Shaping a minibinder against an SCP2 domain

The binder covers a largely hydrophobic patch on an SCP2 domain-containing protein from Sutcliffiella. Helices supply methionine, phenylalanine, isoleucine, leucine and threonine side chains, beside a strand and loop with accessible backbone.

Target sequence: MSVKQAFEDLQKKMNENPEGIQRLSSVYQFDLTDDVTYQIVFKEGQVFILEDVEREADCTLQLSSGDVLKFIDGKLNTTMAFMTGKLKVKGDITLALKLQSAIEKYR

Starting 74-residue binder: MFSKKELREKARAVARRIAENQGLKATKELIDEYADITEEIFEGYDEEEFYENFPEALEKAIKKIKEKLKKKNQ

In silico complex, binder last:
Amino acid sequence: MSVKQAFEDLQKKMNENPEGIQRLSSVYQFDLTDDVTYQIVFKEGQVFILEDVEREADCTLQLSSGDVLKFIDGKLNTTMAFMTGKLKVKGDITLALKLQSAIEKYR
Amino acid sequence: MFSKKELREKARAVARRIAENQGLKATKELIDEYADITEEIFEGYDEEEFYENFPEALEKAIKKIKEKLKKKNQ
């Protein structure tokens, strides 16, 4: 499964049942170490995927494509990734934590 | 329960990651300042609690650190 397909699958789940993302209103940027950059925009209970840097990001997560697939699937040990430096976060770290919580609601 | 030494080591590791994510120079003084705040939040934890409660504890630590920095810059 590609990263693009994983984000699209997550987008479909969230847009079909936006209860878990109602409080998210941020722009997340995913800088993949071995793939292209994605921006995921949460606005008014909807999710938008941008395959380019089009918005100013509130939170940027830097990790490998393999790790982002685990993150989207709710299977990444985020604490361990953060503590070992495999996950780097620029901007508001609390937004990254809120995104993780929201994703786990859609597993 | 973490020993005092284990608690301080965990707190300093978290403090370093927070400072690095903020783009700051991780001087000994900065790390120790952040670790004082972080250590208080993790007090009484064991290894399992550290990993299970880490997202909430990290959020609290960052909030307290930002408030302390805001007061310093006034």

All structures and binding effects here are computed, with none measured experimentally. Mutations are always in the binder.

1. Threonine 38 and glutamate 59 both go to isoleucine. Thr38, in helix 2, has no stable target contact, while Glu59, in helix 3, rests on target Thr94. The pair is predicted to improve binding greatly and becomes the running best. Ile38 stays off the interface, Ile59 meets target Leu97, and binder Asn21 gains a hydrogen bond to target Gly91's backbone. Binder Arg17 loses its bond to target Phe82's backbone. A nonpolar partner probably suits Leu97, though neither mutation is tested alone.

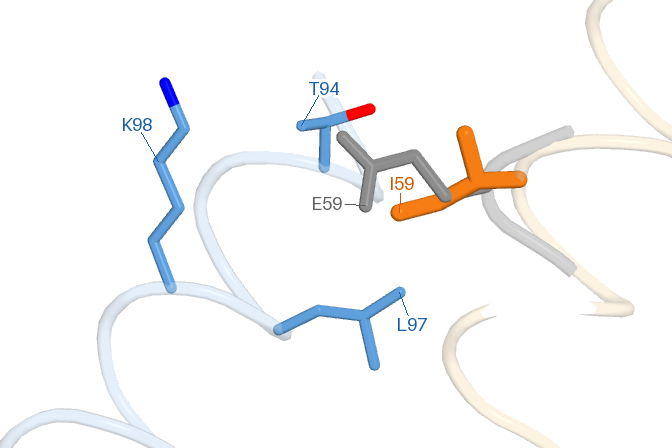
Glutamate 59 to isoleucine near target Thr94 and Leu97, with the old side chain gray, the new one orange and target residues blue. Each close-up shows one of several predicted models, with close polar atoms joined by dashes; some don't hold up in repeat predictions, and the text doesn't count them.

2. Glutamate 9 goes to isoleucine and isoleucine 62 to leucine. Glu9, in helix 1, is off the interface, and Ile62, in helix 3, touches target Ile93. This step comes out ahead in the prediction, and both mutations carry forward. Leu62 still touches Ile93 and Ile9 finds no partner, so the contacts do not explain the gain.

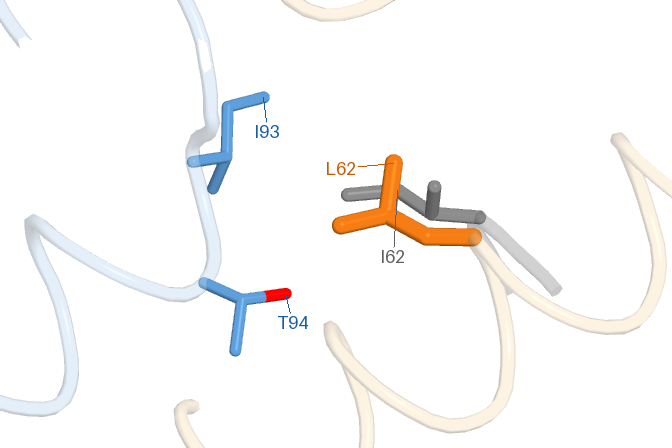
Isoleucine 62 to leucine beside target Ile93 and Thr94.

3. Glutamate 20, which grazes target Lys88, goes to proline, and leucine 58, against target Ile93, to isoleucine. The variant falls far behind the running best in the prediction. It cannot be placed reliably on the target. Proline may disrupt helix 1, and beta-branched isoleucine may fit helix 3 less well.

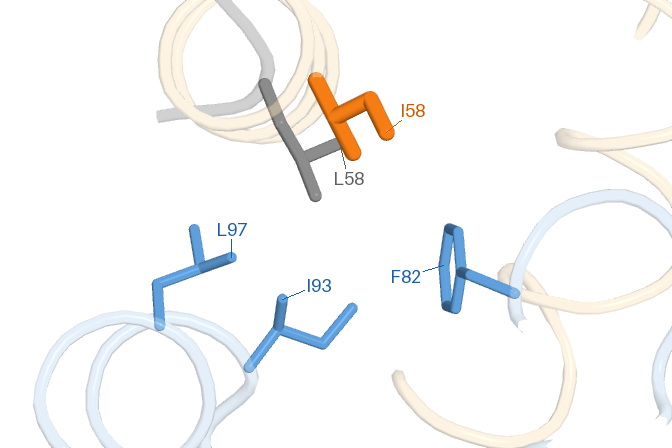
Leucine 58 to isoleucine, overlaid on the earlier pose, near target Phe82, Ile93 and Leu97.

4. Alanine 13 goes to threonine and arginine 17 to tryptophan. Both helix 1 residues touch target Met83, and Arg17 also reaches target Phe82 and Gly85. Together they are predicted to impair binding severely. The binding position becomes uncertain, perhaps because the added bulk crowds Met83.

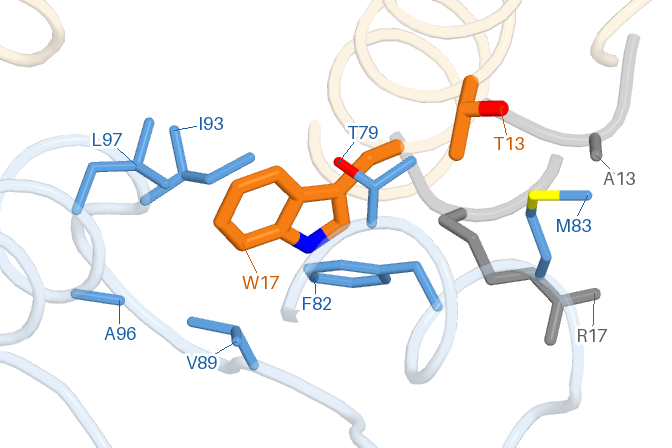
Arginine 17 to tryptophan and alanine 13 to threonine, with target Phe82 and Met83.

5. Lysine 10 goes to isoleucine, phenylalanine 54 to leucine and proline 55 to valine. Lys10 contacts target Met83, Phe54 lies against target Thr79 and Phe82, and Pro55 brushes target Leu97. The prediction puts this trio far behind. No dependable complex emerges; losing the aromatic ring is one possible cause.

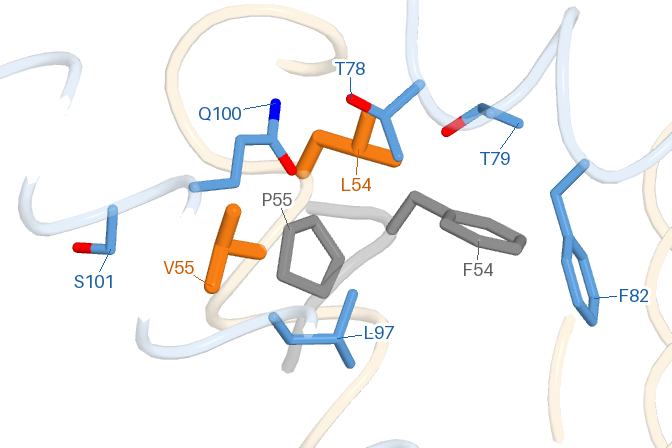
Phenylalanine 54 to leucine and proline 55 to valine, with target Thr79, Phe82 and Leu97.

6. Tyrosine 51 and phenylalanine 54, both in helix 3, go to tryptophan. They share target Thr79 and touch target Met80 and Phe82, respectively. This is predicted to impair binding greatly. Trp51 adds target Met83 and Trp54 hydrogen-bonds to Thr79, but binder Leu58 leaves target Ile93. The larger rings may disturb packing farther along the helix.

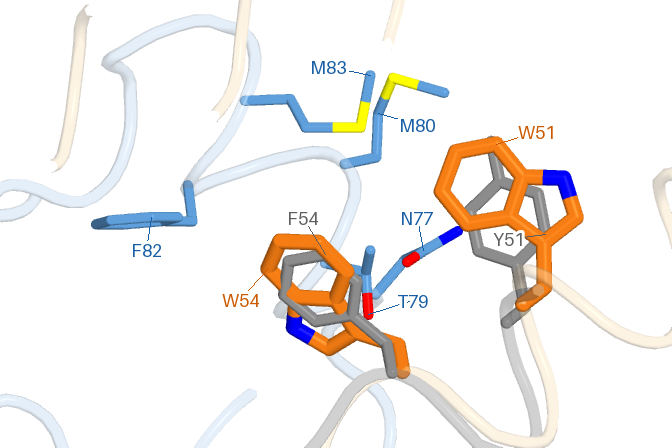
Tyrosine 51 and phenylalanine 54 to tryptophan, near target Thr79, Met80, Phe82 and Met83.

7. Glutamate 20 goes to aspartate, asparagine 21 to glutamine and isoleucine 59 to methionine. Glu20 skims target Lys88, Asn21 hydrogen-bonds to the backbone of target Val89 and Gly91, and Ile59 meets target Leu97. The result comes out far behind in the prediction. Its placement is unreliable, possibly because glutamine is too long for the space by that backbone.

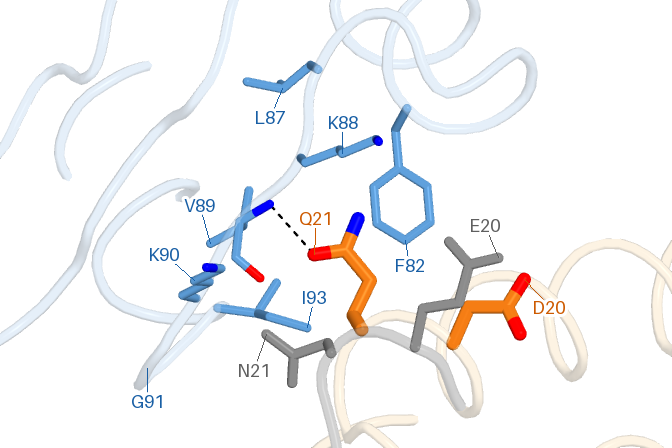
Asparagine 21 to glutamine and glutamate 20 to aspartate, with target Lys88, Val89 and Gly91.

8. Arginine 17 goes to glutamine, leucine 58 to methionine and leucine 62 to phenylalanine. Arg17 sits near the likewise positive target Lys88, and both leucines contact target Ile93. These mutations are predicted to impair binding sharply. Gln17 keeps target Phe82 and Met83, and Phe62 adds target Thr94, but Met58 only grazes target Leu97. Lost packing may outweigh any relief from charge repulsion.

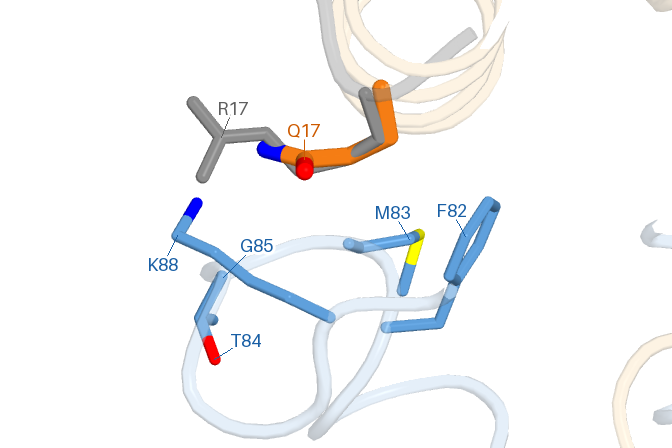
Arginine 17 to glutamine near target Phe82, Met83 and Lys88.

9. Tyrosine 51, on target Thr79 and Met80, goes to isoleucine, and isoleucine 59, on target Leu97, to phenylalanine. This step comes out behind in the prediction. Ile51 makes only a backbone hydrogen bond to Thr79, Phe59 shifts to target Thr94, and binder Leu58 loses target Ile93. Poorer coverage of hydrophobic side chains is the likely cost.

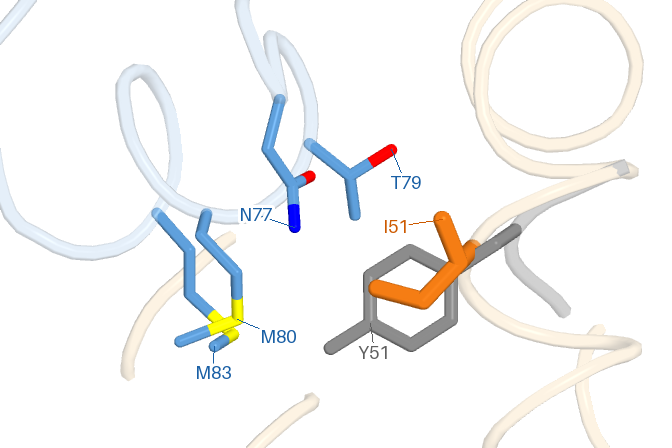
Tyrosine 51 to isoleucine beside target Thr79 and Met80.

10. Asparagine 21, bonded to the target backbone, goes to arginine, and phenylalanine 50, against target Thr79 and Met83, to aspartate. The pair is predicted to impair binding heavily. No clear binding position remains. Arginine may be too large, and burying aspartate against methionine is probably costly.

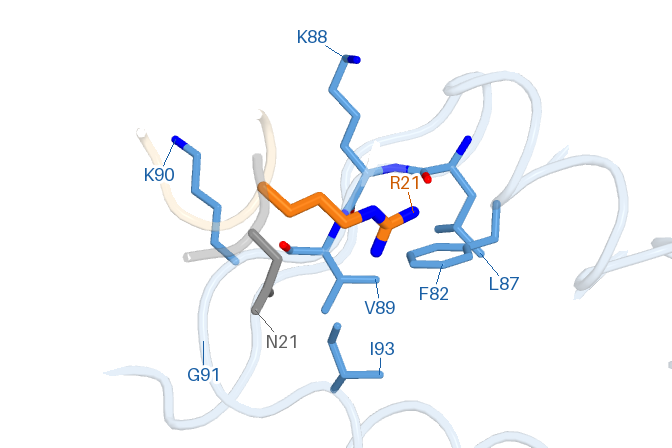
Asparagine 21 to arginine, overlaid on the earlier pose, near target Val89, Gly91 and Ile93.

11. Alanine 13 goes to tryptophan, while arginine 17 and phenylalanine 54 go to threonine. Between them, the originals cover target Thr79, Phe82, Met83 and Gly85. In the prediction, the variant lands far behind. Its docking is uncertain, plausibly from crowding at position 13 and lost packing at 54.

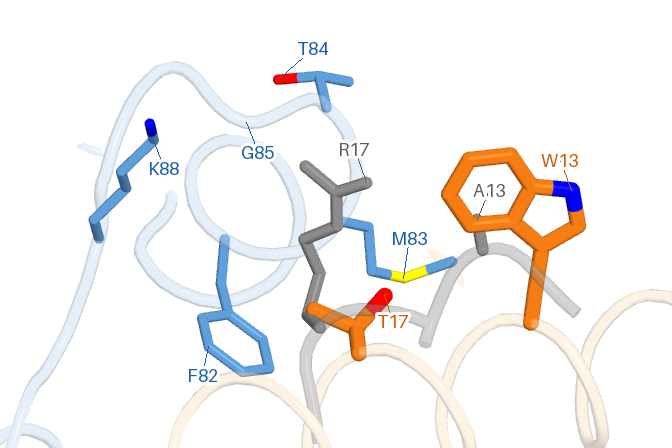
Arginine 17 to threonine and alanine 13 to tryptophan, with target Phe82 and Met83.

12. Phenylalanine 50 goes to glutamate, phenylalanine 54 to leucine and leucine 58 to isoleucine. This face of helix 3 spans target Thr79, Phe82, Met83 and Ile93. The combination is predicted to impair binding greatly. It yields no trustworthy complex, which suggests that a charged, less aromatic face suits the patch poorly.

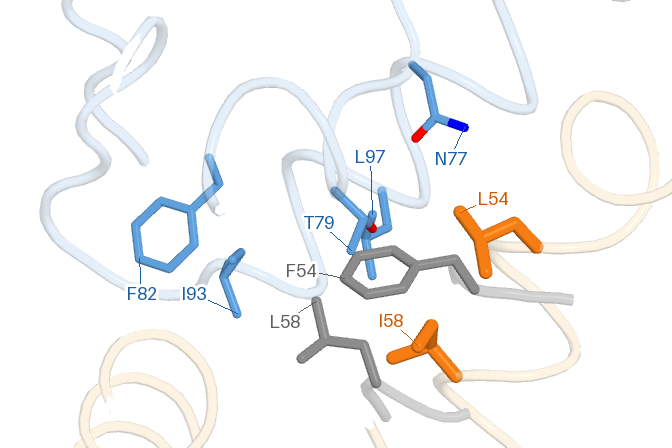
Phenylalanine 54 to leucine and leucine 58 to isoleucine, with target Thr79, Phe82 and Ile93.

13. Isoleucine 18, lightly touching target Phe82, goes to valine, and leucine 62, on target Ile93, to phenylalanine. The prediction leaves this pair far behind. Without a reliable placement, there are no contacts to explain why.

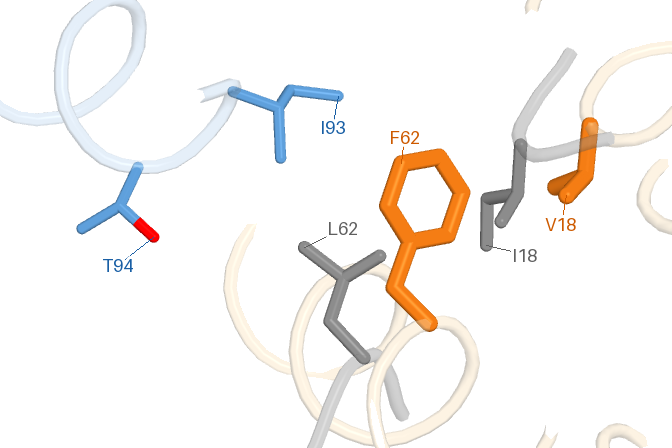
Leucine 62 to phenylalanine and isoleucine 18 to valine, with target Ile93 and Thr94.

14. Phenylalanine 50 goes to leucine and phenylalanine 54 to threonine. The two rings cover target Thr79, Phe82 and Met83. Replacing them is predicted to impair binding severely. Leu50 loses stable contact, Thr54 keeps only Thr79, and binder Tyr51 lets go of target Thr79 and Met80. The rings probably help seat this end of helix 3.

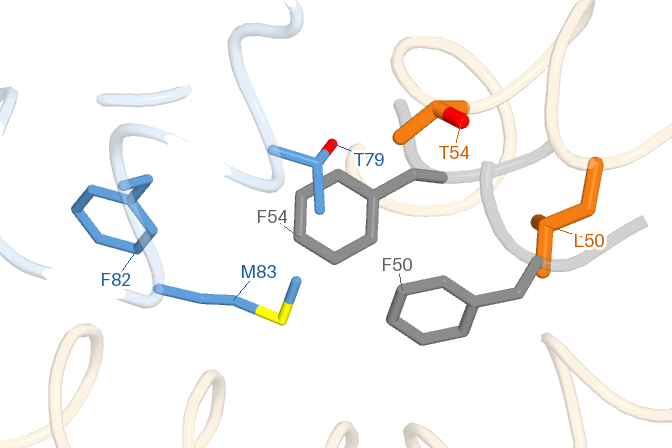
Phenylalanine 54 to threonine and phenylalanine 50 to leucine, near target Thr79, Phe82 and Met83.

15. Arginine 17, against target Phe82, Met83 and Gly85, goes to isoleucine, and leucine 62, on target Ile93, to methionine. This step comes out far behind in the prediction. Of those contacts only Gly85 is lost, which does little to explain so large a drop.

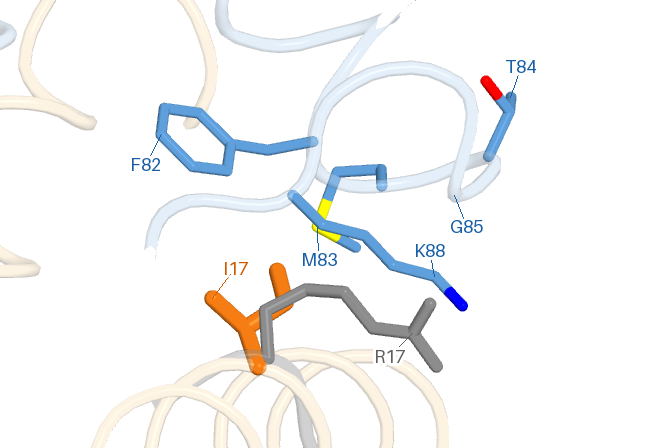
Arginine 17 to isoleucine near target Phe82, Met83 and Gly85.

16. Arginine 17 goes to phenylalanine and asparagine 21 to methionine. Arg17 lies over target Phe82 and Met83, while Asn21 bonds to target Val89 and Gly91. The mutations are predicted to impair binding strongly. The binder finds no convincing position, perhaps because bulky nonpolar groups leave the target backbone without hydrogen-bond partners.

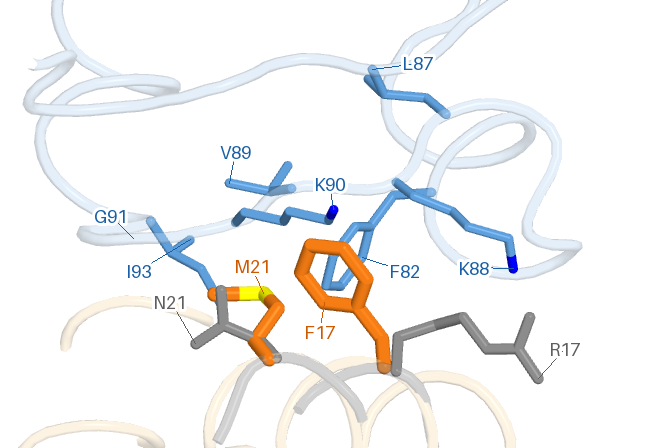
Arginine 17 to phenylalanine and asparagine 21 to methionine, overlaid on the earlier pose, near target Phe82, Val89 and Gly91.

17. Asparagine 21, bonded to target Val89 and Gly91, goes to tyrosine, and isoleucine 59, on target Leu97, to methionine. The variant ends up far behind in the prediction. Tyr21 touches target Phe82, Lys88, Val89 and Ile93 and bonds instead to target Leu87's backbone, while Met59 adds target Thr94. However, binder Ala13 loses target Met83, so the ring may wedge helix 1 away.

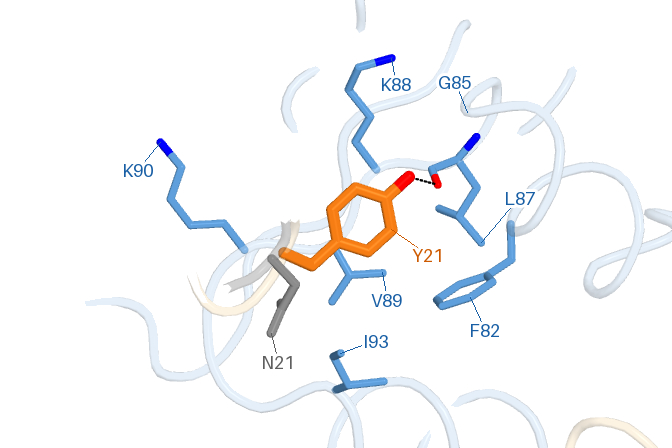
Asparagine 21 to tyrosine among target Phe82, Leu87, Lys88, Val89 and Ile93.

18. Phenylalanine 2 goes to leucine, arginine 17 to glycine and asparagine 21 to serine. Phe2 sits in a loop off the interface, Arg17 covers target Phe82, Met83 and Gly85 near Lys88, and Asn21 bonds to target Val89 and Gly91. The trio is predicted to improve binding and becomes the running best. Leu2 has no stable contact, and Gly17 just brushes target Phe82 and Ile93. Ser21 touches Ile93 and forms a backbone-to-backbone hydrogen bond with Gly91. Binder Glu20 gains a backbone hydrogen bond to target Lys90 and binder Tyr51 reaches Met83, although binder Phe54 loses Phe82. Smaller residues may let helix 1 approach the target backbone while removing a charge repulsion, but no single mutation can be credited.

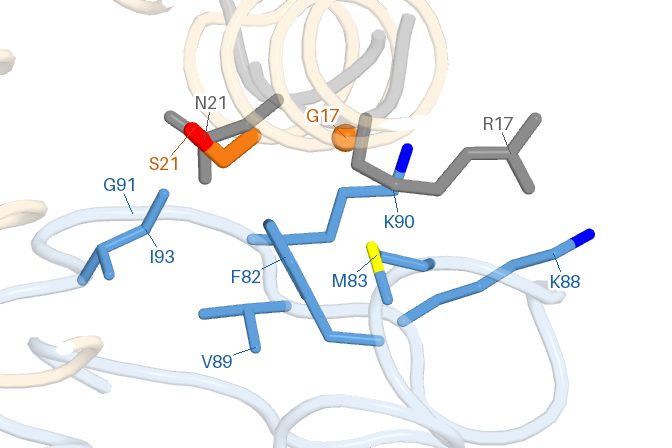
Asparagine 21 to serine and arginine 17 to glycine, near target Phe82, Lys90, Gly91 and Ile93.

The overall best design combines steps 1, 2 and 18. It comes out far ahead of the start in the prediction, with a confidently modelled interface.

Final sequence: MLSKKELRIKARAVARGIAESQGLKATKELIDEYADIIEEIFEGYDEEEFYENFPEALIKALKKIKEKLKKKNQ

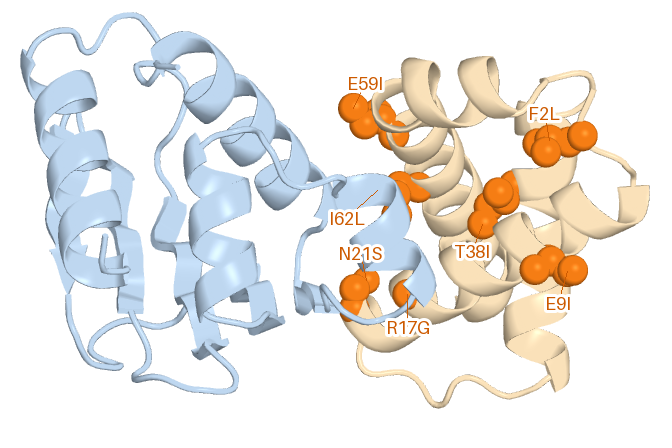
The final complex, with the target pale blue, the binder pale orange and side chains that differ from the start as orange spheres.

The predictions favor a hydrophobic face on binder helix 3. Aromatic Phe50, Tyr51 and Phe54 cover target Thr79, Met80 and Met83, while the binder's aliphatic Leu58, Ile59 and Leu62 cover target Ile93 and Leu97. On helix 1, Lys10, a small Ala13 and Val14 surround target Met83. Glycine at 17 and serine at 21 are favored together, with binder residues 20 and 21 making backbone hydrogen bonds to target Lys90 and Gly91.

The predictions disfavor combinations that enlarge binder positions 13 or 21, replace the helix 3 aromatics with smaller, charged or bulkier residues, swap out Leu58 or Leu62, or put proline in helix 1. Every step changes several residues, so these preferences for individual positions remain inferences.